# Side-chain changes in an antibody Fv directed at a bacterial thioredoxin-like protein

The site considered here poses a mixed chemical problem. A largely hydrophobic strand and a nearby loop lie among helices bearing arginines and an aspartate, so a binder has to cover nonpolar surface while accommodating charges and backbone polar groups. The target is a bacterial thioredoxin-like fold domain-containing protein, possibly represented by a single domain, and the binder is an antibody Fv. Nothing here is measured: structures and binding outcomes alike are computed.

Target sequence: MSAGVEILIIESVEPCEQCLRAREVARLVAEKYDGVTVRVISVLDEEADRFGVVMTPTVVVNGVIISVRRAPDPERLERLVRQRLGGVGQ

Starting design: VH: QVQLVQSGAEVKKPGSSVKVSCKASGGIFIEYLFSWVRQAPGQGLEWMGGILPIAEYINYAQKFQGRVTITADESTSTAYMELSSLRSEDTAVYYCARGFQGYYPGTLAYWGRGTLVTVSS VL: DIQMTQSPSTLSASVGDRVTITCRASEGVSNQLAWYQQKPGKAPKLLIYKADTLESGVPSRFSGSRSGTEFTLTISSLQPDDFATYYCQQSYNGISTFGGGTKVEIK

Here is the predicted structure of the unmutated complex.
């Protein structure tokens, strides 16, 4: 059962400029919508391994990798999040 | 369920280009990493590159950088690999392969049947 | 690109033998390592991913392990169906590389 939308950010141990930008973009989207959570993990975290990620930042929305090596486009991230919250087939 | 249907065999002259297609079904096309792997006769597997369309993320093996172009067309659920400046050494079976959705995406869980490209004078 | 050194290139064994195939990465690849089986005229088949996780439907006689940058595929008791060529593949950092392959010949 979907419980909402998770935005997962995988970043370098010392967050890079694009990592900080990804955090900001994600927070702004999460503040607009109920049911959106943001989690930040290190590329060294064991959880990051399953995504095959070494390029940071990597942004994942409900288990789907949506951007690599750069912060996602804010409008695109918001669109993807709205789609996930509204469900498929709107 | 998952099917990767590749275009048919091709015979090419040296110096020309070839573009191999891979039509995918099963899942949301843009959310998977599609990879291209070739195998020359009697030789091992050679990774050429891959594309994750939703992220606009494309990588190429150093050996093929500058000669290979990998693209995807969401409207037809089709990935493409184009190899230019063909030489006889490029004679190989070209496979497309697809990973898991967001889960070890570089792991090649599903494979096409391969497309034989023969480069001869 | 990360180099994968696979050994041996050819291996002859009898049915029932324990078979070990090794891949060594030129640098760290975490657990981003998969093993494939390929039979003549066929596309490769995924056996193991995440270094040690069996793909669905793969017999339990296959196993994978990791020690640092060295990865091992083991077939605990070789069966006639296991005659094939095996490849390792690293997929760390967005660039993938295959090992050179190991042809397992059954006597």
């Amino acid at each position: 059962m979907s419980a909402g939308v998770e935005i997962l950010i995988i970043e370098s141990v010392e967050p890079c400029e694009q990592c900080l930008r990804a955090r900001e973009v994600a927070r702004l989207v999460a503040e607009k919508y109920d049911g959106v959570t943001v989690r930040v993990i290190s590329v060294l975290d064991e959880e990051a391994d399953r995504f095959g990620v070494v390029m940071t930042p990597t942004v994942v929305v409900n288990g789907v990798i949506i951007s690599v090596r750069r912060a996602p486009d804010p409008e695109r991230l918001e669109r993807l999040v709205r789609q996930r919250l509204g469900g498929v087939g709107q | 369920q998952v099917q990767l249907v590749q275009s048919g065999a091709e015979v090419k002259k040296p110096g020309s280009s070839v573009k191999v297609s891979c039509k995918a079904s099963g899942g949301i096309f843009i959310e998977y990493l599609f990879s291209w792997v070739r195998q020359a006769p009697g030789q091992g597997l050679e990774w050429m590159g891959g594309i994750l369309p939703i992220a606009e993320y494309i990588n190429y093996a150093q050996k093929f950088q500058g000669r290979v172009t990998i693209t995807a067309d969401e409207s037809t659920s089709t990935a493409y690999m184009e190899l230019s400046s063909l030489r006889s050494e490029d004679t190989a079976v070209y496979y497309c392969a697809r990973g898991f959705q967001g889960y070890y995406p570089g792991t090649l869980a599903y494979w096409g049947r391969g497309t034989l490209v023969t480069v001869s004078s | 690109d990360i180099q994968m050194t696979q050994s041996p290139s050819t291996l002859s064994a009898s049915v029932g033998d324990r078979v070990t195939i090794t891949c060594r990465a030129s640098e760290g690849v975490s657990n981003q390592l998969a093993w494939y089986q390929q039979k003549p005229g066929k596309a490769p088949k995924l056996l193991i991913y995440k270094a040690d996780t069996l793909e669905s439907g793969v017999p339990s006689r296959f196993s994978g392990s990791r020690s640092g940058t060295e990865f091992t595929l083991t077939i605990s008791s070789l069966q006639p169906d296991d005659f094939a060529t095996y490849y390792c593949q690293q997929s760390y950092n967005g660039i993938s590389t295959f090992g050179g392959g190991t042809k397992v010949e059954i006597k």

Numbering is sequential along each chain and follows no antibody scheme. Binder residues are designated heavy or light.

In the starting model, heavy CDR-H2 lies along target strand residues I65 to V68 and reaches target R76 and L80. Heavy E31 pairs with target R84, CDR-H3 meets target R50, F51 and V64, and the light chain covers target D49, G52 and V54. Each trial mutates the running best, initially this design, and is compared with it.

## Trial 1. Heavy E56R

Heavy E56, in CDR-H2, sits at the edge of contact with target R70 and R76. With E56R applied, binding to the target is predicted to be reduced. The new arginine places a positive charge close to target R76. Repulsion is the likely cause, since a residue can feel nearby charges even when it makes little direct contact. The glutamate is kept.

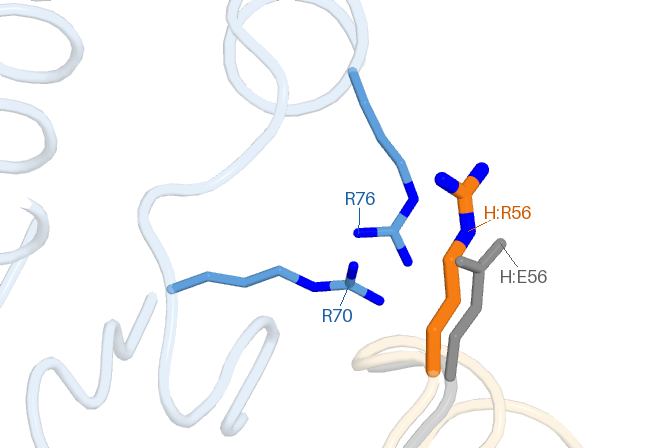
Heavy E56R beside target R70 and R76, with the old side chain in gray, the new one in orange and target residues in blue. Only one of the repeated predictions is pictured each time, with dashes for its possible hydrogen bonds; the text goes by what most predictions agree on, which may be fewer bonds.

## Trial 2. Heavy I54T, heavy Y103E and light N93G

Heavy I54, in CDR-H2, rests against target I66 and L80, and its backbone hydrogen-bonds to target R76. Heavy Y103, in CDR-H3, lies against target R50, and light N93, in CDR-L3, against target V54. The triple variant is predicted to perform worse than the running best.

Heavy T54 keeps the backbone bond and adds another hydrogen bond to target R76, but loses the hydrophobic packing. Heavy E103 contacts target R50 and F51, forming a salt bridge with the arginine, and light G93 makes a backbone hydrogen bond with target G52. Light S30 and Q32 also gain contacts. The added polar interactions may fail to repay the lost nonpolar contact, although no single mutation can be blamed. None is kept.

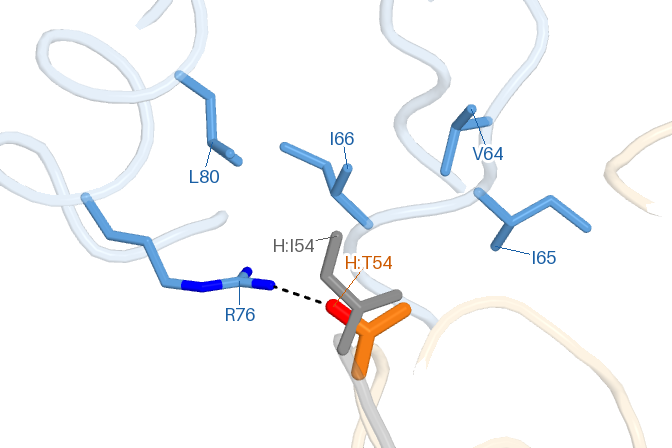
Heavy I54T with target V64, I65, I66, R76 and L80.

## Trial 3. Heavy I54P

Heavy I54, whose side chain spans target I66 in the strand and L80 in a helix, becomes proline. Relative to the running best, I54P greatly weakens the predicted association. The proline retains contact with target I66 and the backbone bond to R76 but no longer reaches L80, while heavy A55 gains a backbone hydrogen bond with target I66. The compact ring probably covers too little of this hydrophobic patch and may also strain the loop. The mutation is discarded.

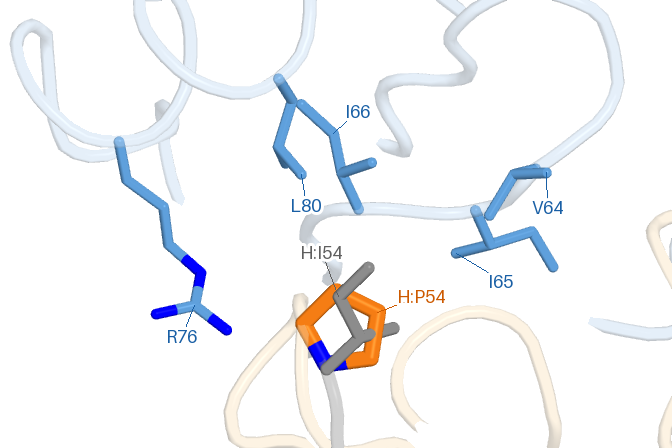
Heavy I54P with target V64, I65, I66, R76 and L80.

## Trial 4. Heavy I54M

The same isoleucine, in contact with target I66, L80 and R76, is replaced by methionine. Predicted affinity for I54M is essentially unaltered. Methionine preserves the backbone bond and the contact with target I66, and exchanges target L80 for V64. Contact with L80 itself thus appears dispensable if a sizeable nonpolar side chain covers the patch in another way. Isoleucine stays.

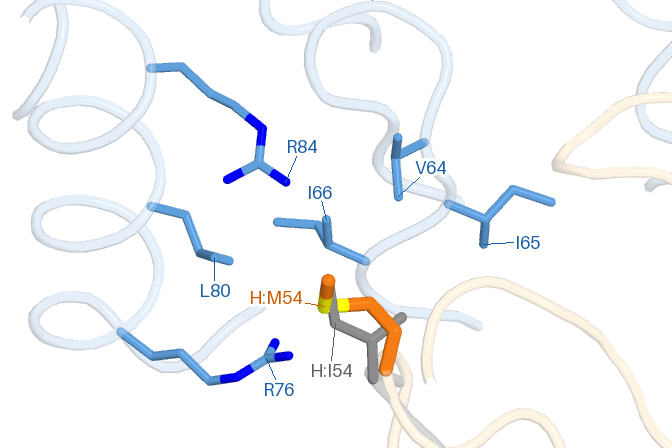
Heavy I54M with target V64, I65, I66, R76, L80 and R84.

## Trial 5. Heavy E31M

Heavy E31, in CDR-H1, lies against target V64 and forms a salt bridge with target R84. With E31M applied, binding is expected to be sharply reduced. Methionine finds no stable contact with the target, and a new backbone hydrogen bond between light G94 and target G52 does not make up the difference. The glutamate probably serves as an anchor, with its carboxylate holding the arginine and its aliphatic portion covering the valine. It is retained.

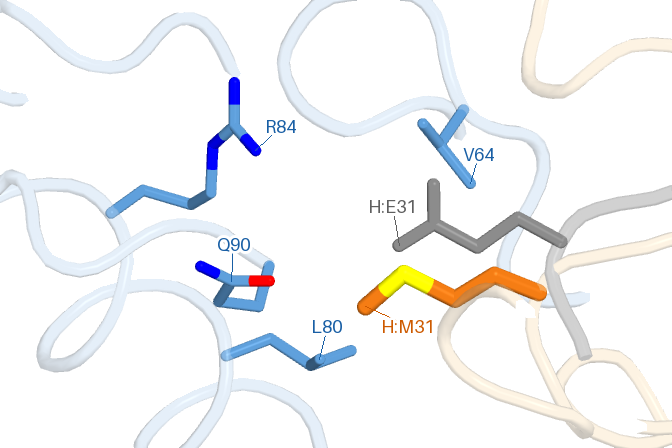
Heavy E31M with target V64, L80, R84 and Q90.

## Trial 6. Light S30P

Light S30, in CDR-L1, hydrogen-bonds to target D49. The S30P variant is predicted to perform on par with the running best. Proline loses this bond and makes no lasting target contact. The bond may be worth little because water can solvate an exposed aspartate about as well as a serine can. The running best keeps its serine.

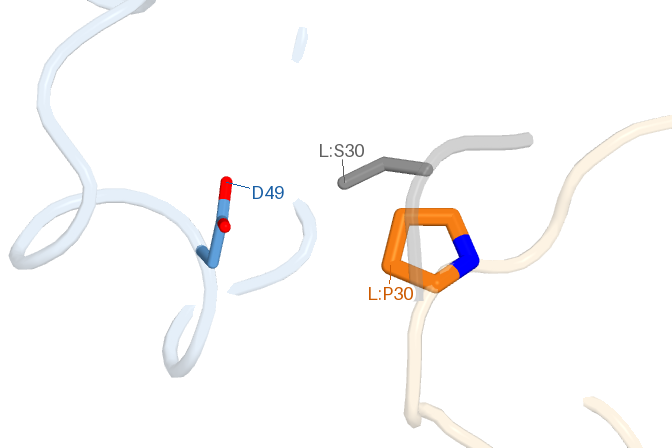
Light S30P beside target D49.

## Trial 7. Light Q32N

Light Q32, also in CDR-L1, hydrogen-bonds to the backbone of target D49 and lies against target G52. Relative to the running best, Q32N strengthens the modelled association. Asparagine keeps the hydrogen bond but withdraws from target G52, and heavy A55 loses its contact with target I66. These losses do not explain the gain. One possibility is that the shorter amide makes the same bond with less crowding or less sacrifice of flexibility. The Q32N variant becomes the running best.

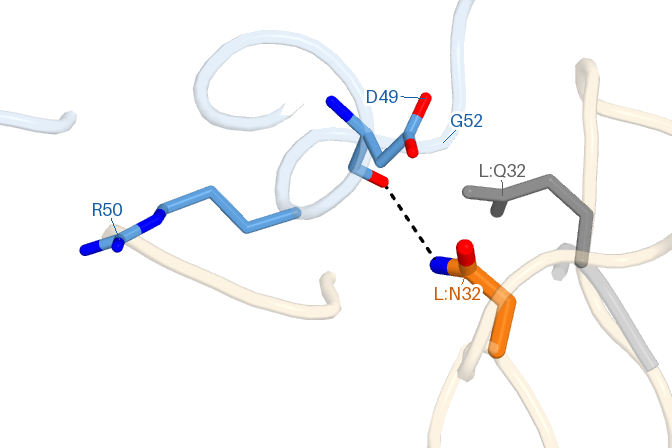
Light Q32N with target D49, R50 and G52.

## Trial 8. Light N32F

Light N32, hydrogen-bonded to the backbone of target D49, is changed to phenylalanine. Predicted affinity for N32F is compromised. The ring settles against target G52 but cannot supply the hydrogen bond. Taken with the glutamine result, this suggests that the position needs a compact polar partner for the target backbone and gains little from covering G52. Asparagine is retained.

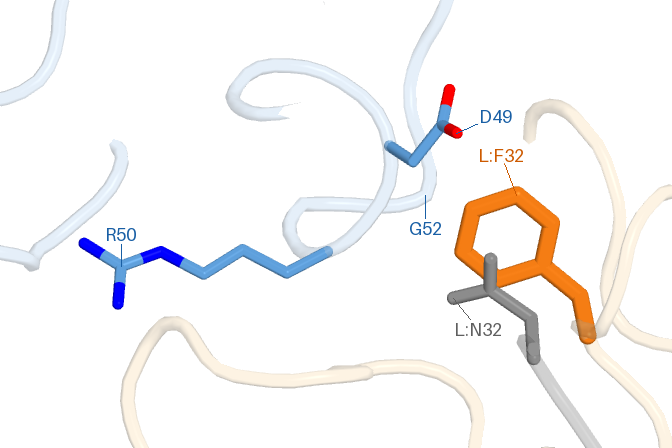
Light N32F with target D49, R50 and G52.

## Trial 9. Heavy Y57F

In the running best, heavy Y57 of CDR-H2 contacts target V53 and V68. With Y57F applied, binding is predicted to be maintained. Phenylalanine stays on target V68 and trades V53 for M55. Both rings meet nonpolar partners, so the tyrosine hydroxyl seems to contribute little. The mutation is not carried forward.

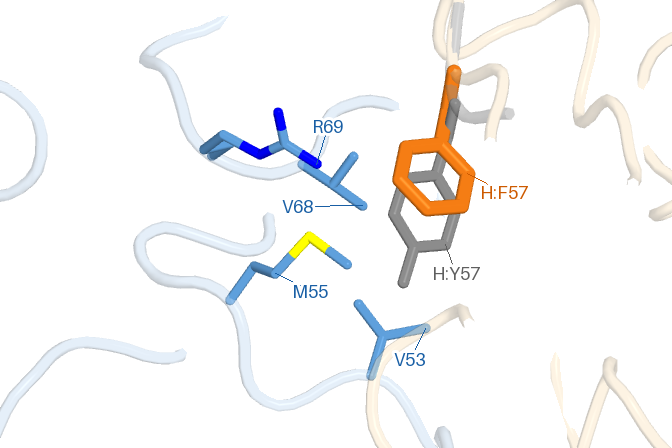
Heavy Y57F with target V53, M55, V68 and R69.

## Trial 10. Heavy G102P, light S30W and light N93V

Heavy G102, in CDR-H3, only grazes target F51, G63 and V64. Light S30 touches and hydrogen-bonds to target D49, while light N93 contacts target V54 and now shares a backbone hydrogen bond with target G52. The combined variant is expected to perform worse than the running best.

Heavy P102 meets target G63, and light W30 contacts target E46 and D49 while keeping a hydrogen bond to D49. Light V93 loses the asparagine's interactions and merely brushes target F51, and light Y92 shifts from target V54 to G52. Loosening of CDR-L3 from the target loop is a plausible cause, but the tryptophan's bulk or the proline's rigidity could also contribute. All are discarded.

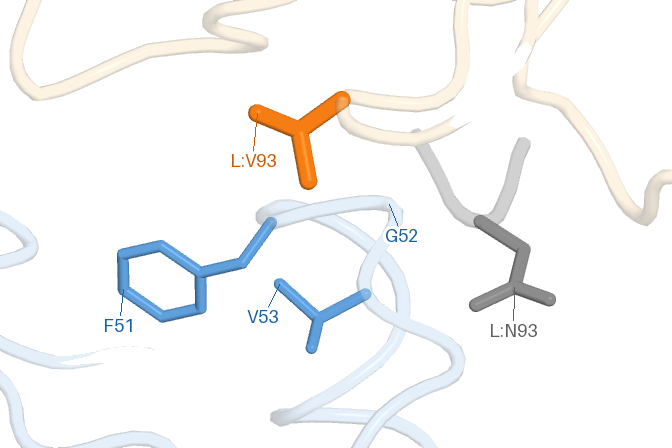
Light N93V with target F51, G52 and V53, the old binder being superimposed on the new pose.

## Trial 11. Heavy Y103E

Heavy Y103 makes only marginal contact with target R50 and G63 in the running best. Y103E, now tested alone, does not appreciably alter the predicted association. The glutamate lies against target R50 and forms a salt bridge with it. The cost of stripping water from the two charges may cancel their attraction. This makes Y103E a less likely culprit in trial 2, although the background differs. It is not adopted.

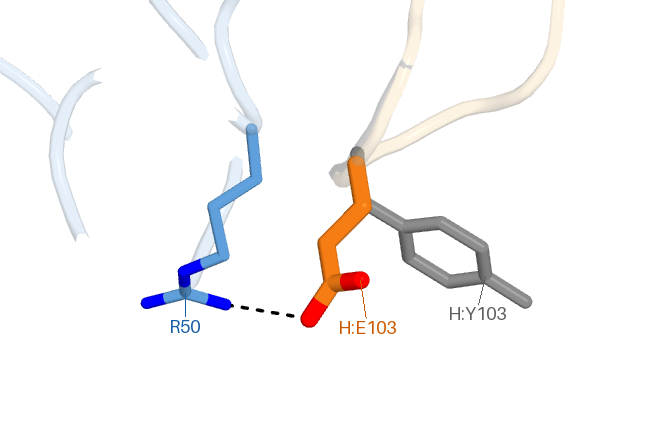
Heavy Y103E beside target R50.

## Trial 12. Heavy Y57F, heavy Q101D and light V29I

Heavy Y57 contacts target V53 and V68, heavy Q101 of CDR-H3 lies against target V64, and light V29 of CDR-L1 has no persistent target contact. Predicted affinity for this combination is compromised.

Heavy F57 again meets target M55 and V68, heavy D101 leaves target V64 and only skims G63, and light I29 remains out of contact. Because Y57F alone is neutral in the model, suspicion falls on the other mutations. A short, charged aspartate would be a poor cover for valine, but an indirect effect of V29I cannot be excluded. The running best is unchanged.

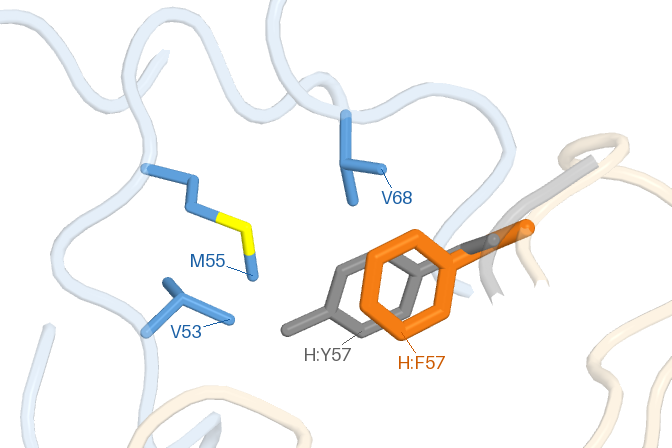
Heavy Y57F with target V53, M55 and V68.

## Trial 13. Light Y92R

Light Y92, in CDR-L3, rests against target V54. With Y92R applied, binding is expected to be maintained. The arginine makes only glancing contact with target D49, G52 and V54, and forms no salt bridge. Either the tyrosine's packing is worth little or loose attraction to the aspartate offsets its loss. Tyrosine stays.

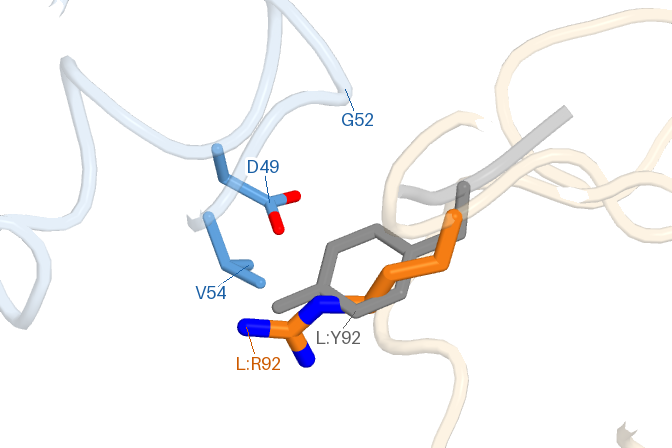
Light Y92R with target D49, G52 and V54.

## Trial 14. Light S30Y

Light S30, which touches and hydrogen-bonds to target D49, becomes tyrosine. The S30Y variant is predicted to perform worse than the running best. Tyrosine lies against target D49 without bonding to it. Proline gives up the same bond at no apparent cost in trial 6, so the likelier problem is a bulky ring shielding the carboxylate from water. Serine is retained.

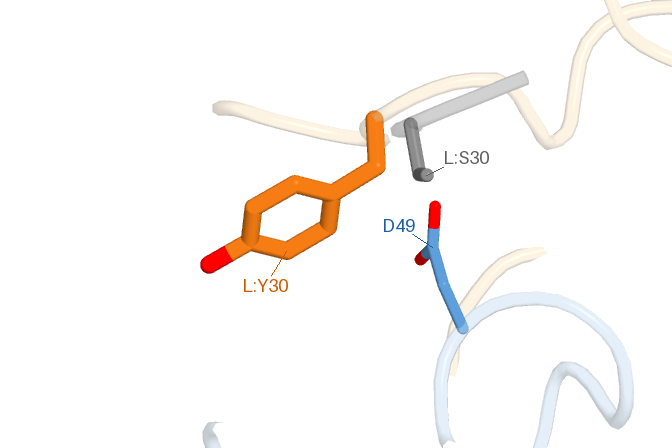
Light S30Y beside target D49.

## Trial 15. Heavy G102Q, heavy Y103F and heavy A109E

These mutations all fall in CDR-H3. Heavy G102 is marginally in contact with target F51, G63 and V64, heavy Y103 with target R50 and G63, and heavy A109 has no regular target partner. Relative to the running best, the combination strengthens the predicted association.

Heavy Q102 hydrogen-bonds to the backbone of target N62 and lies against G63. Heavy F103 fits against target R50, F51 and G63, whereas heavy E109 makes no stable contact. Closer engagement at heavy positions 102 and 103 is a reasonable explanation, though the glutamate could act indirectly and no mutation can be credited individually. All three are carried forward into the new running best.

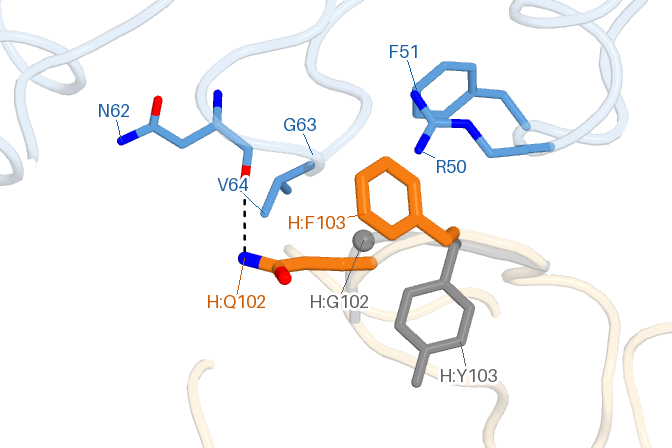
Heavy Y103F and G102Q with target R50, F51, N62, G63 and V64.

## Trial 16. Light S91P

Light S91, in CDR-L3, is at the fringe of contact with target G52. Predicted affinity for S91P is compromised. Proline is similarly peripheral, and light N93 gains a backbone hydrogen bond with target G52, so the contacts do not account for the decline. Proline may impose an unfavorable shape on the loop. The mutation is discarded.

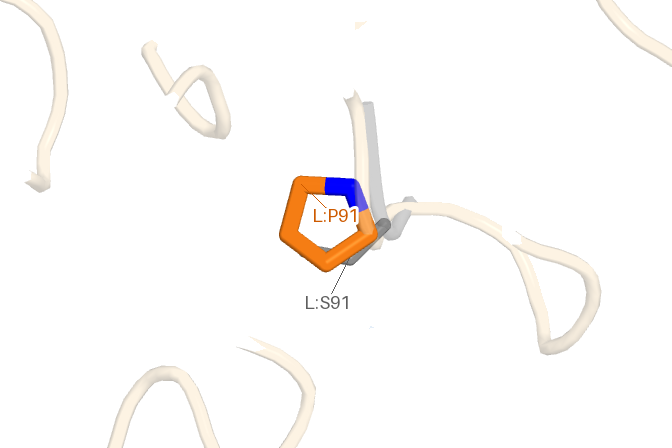
Light S91P, with no target residue close enough to be drawn.

## Trial 17. Heavy Y104I

Heavy Y104, in CDR-H3, lies against target R50, and their backbones share a hydrogen bond. With Y104I applied, binding is predicted to be greatly reduced. Isoleucine scarcely reaches target R50, and the backbone bond disappears. Heavy Q102 also loses its bond to target N62, heavy F103 leaves target G63, and heavy Y57 shifts from target V53 to M55. The aromatic residue probably helps position CDR-H3 as a whole, a role that a β-branched side chain fills poorly. Tyrosine is kept.

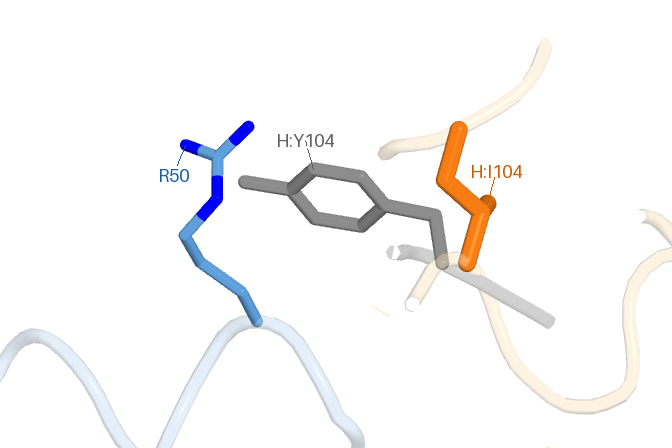
Heavy Y104I beside target R50.

## The resulting design

The best design overall is that of trial 15, carrying light Q32N and heavy G102Q, Y103F and A109E. Its interface is modelled with confidence, and it is predicted to bind far better than the starting design.

Final sequence: VH: QVQLVQSGAEVKKPGSSVKVSCKASGGIFIEYLFSWVRQAPGQGLEWMGGILPIAEYINYAQKFQGRVTITADESTSTAYMELSSLRSEDTAVYYCARGFQQFYPGTLEYWGRGTLVTVSS VL: DIQMTQSPSTLSASVGDRVTITCRASEGVSNNLAWYQQKPGKAPKLLIYKADTLESGVPSRFSGSRSGTEFTLTISSLQPDDFATYYCQQSYNGISTFGGGTKVEIK

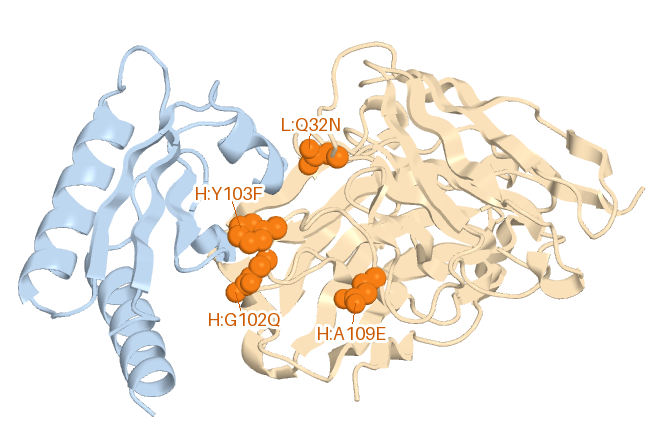
The whole final complex, with the target in pale blue, the binder in pale orange and side chains that differ from the start as orange spheres.

## What the target asks of a binder

The predictions favor an interface carried by an acid at heavy 31 paired with target R84, a sizeable hydrophobic side chain (isoleucine or methionine) at heavy 54 over target I66, and tyrosine at heavy 104 against target R50. They also favor glutamate over arginine at heavy 56, which forms a salt bridge with target R70 in the final model.

Amides directed at the target backbone do well in the models: asparagine at light 32 for target D49, and glutamine at heavy 102 for target N62. The latter is supported only in combination with phenylalanine at heavy 103 and glutamate at heavy 109. There is more latitude at heavy 57, which accepts tyrosine or phenylalanine, at light 92, which accepts tyrosine or arginine, and at light 30, which accepts serine or proline.

The predictions disfavor positive charge near target R76, aromatic bulk at light 30 or 32, proline at heavy 54 or light 91, and loss of the heavy 31 acid or the heavy 104 ring. They give little reason to add a salt bridge or hydrogen bond for its own sake, particularly at the expense of hydrophobic cover on the target strand.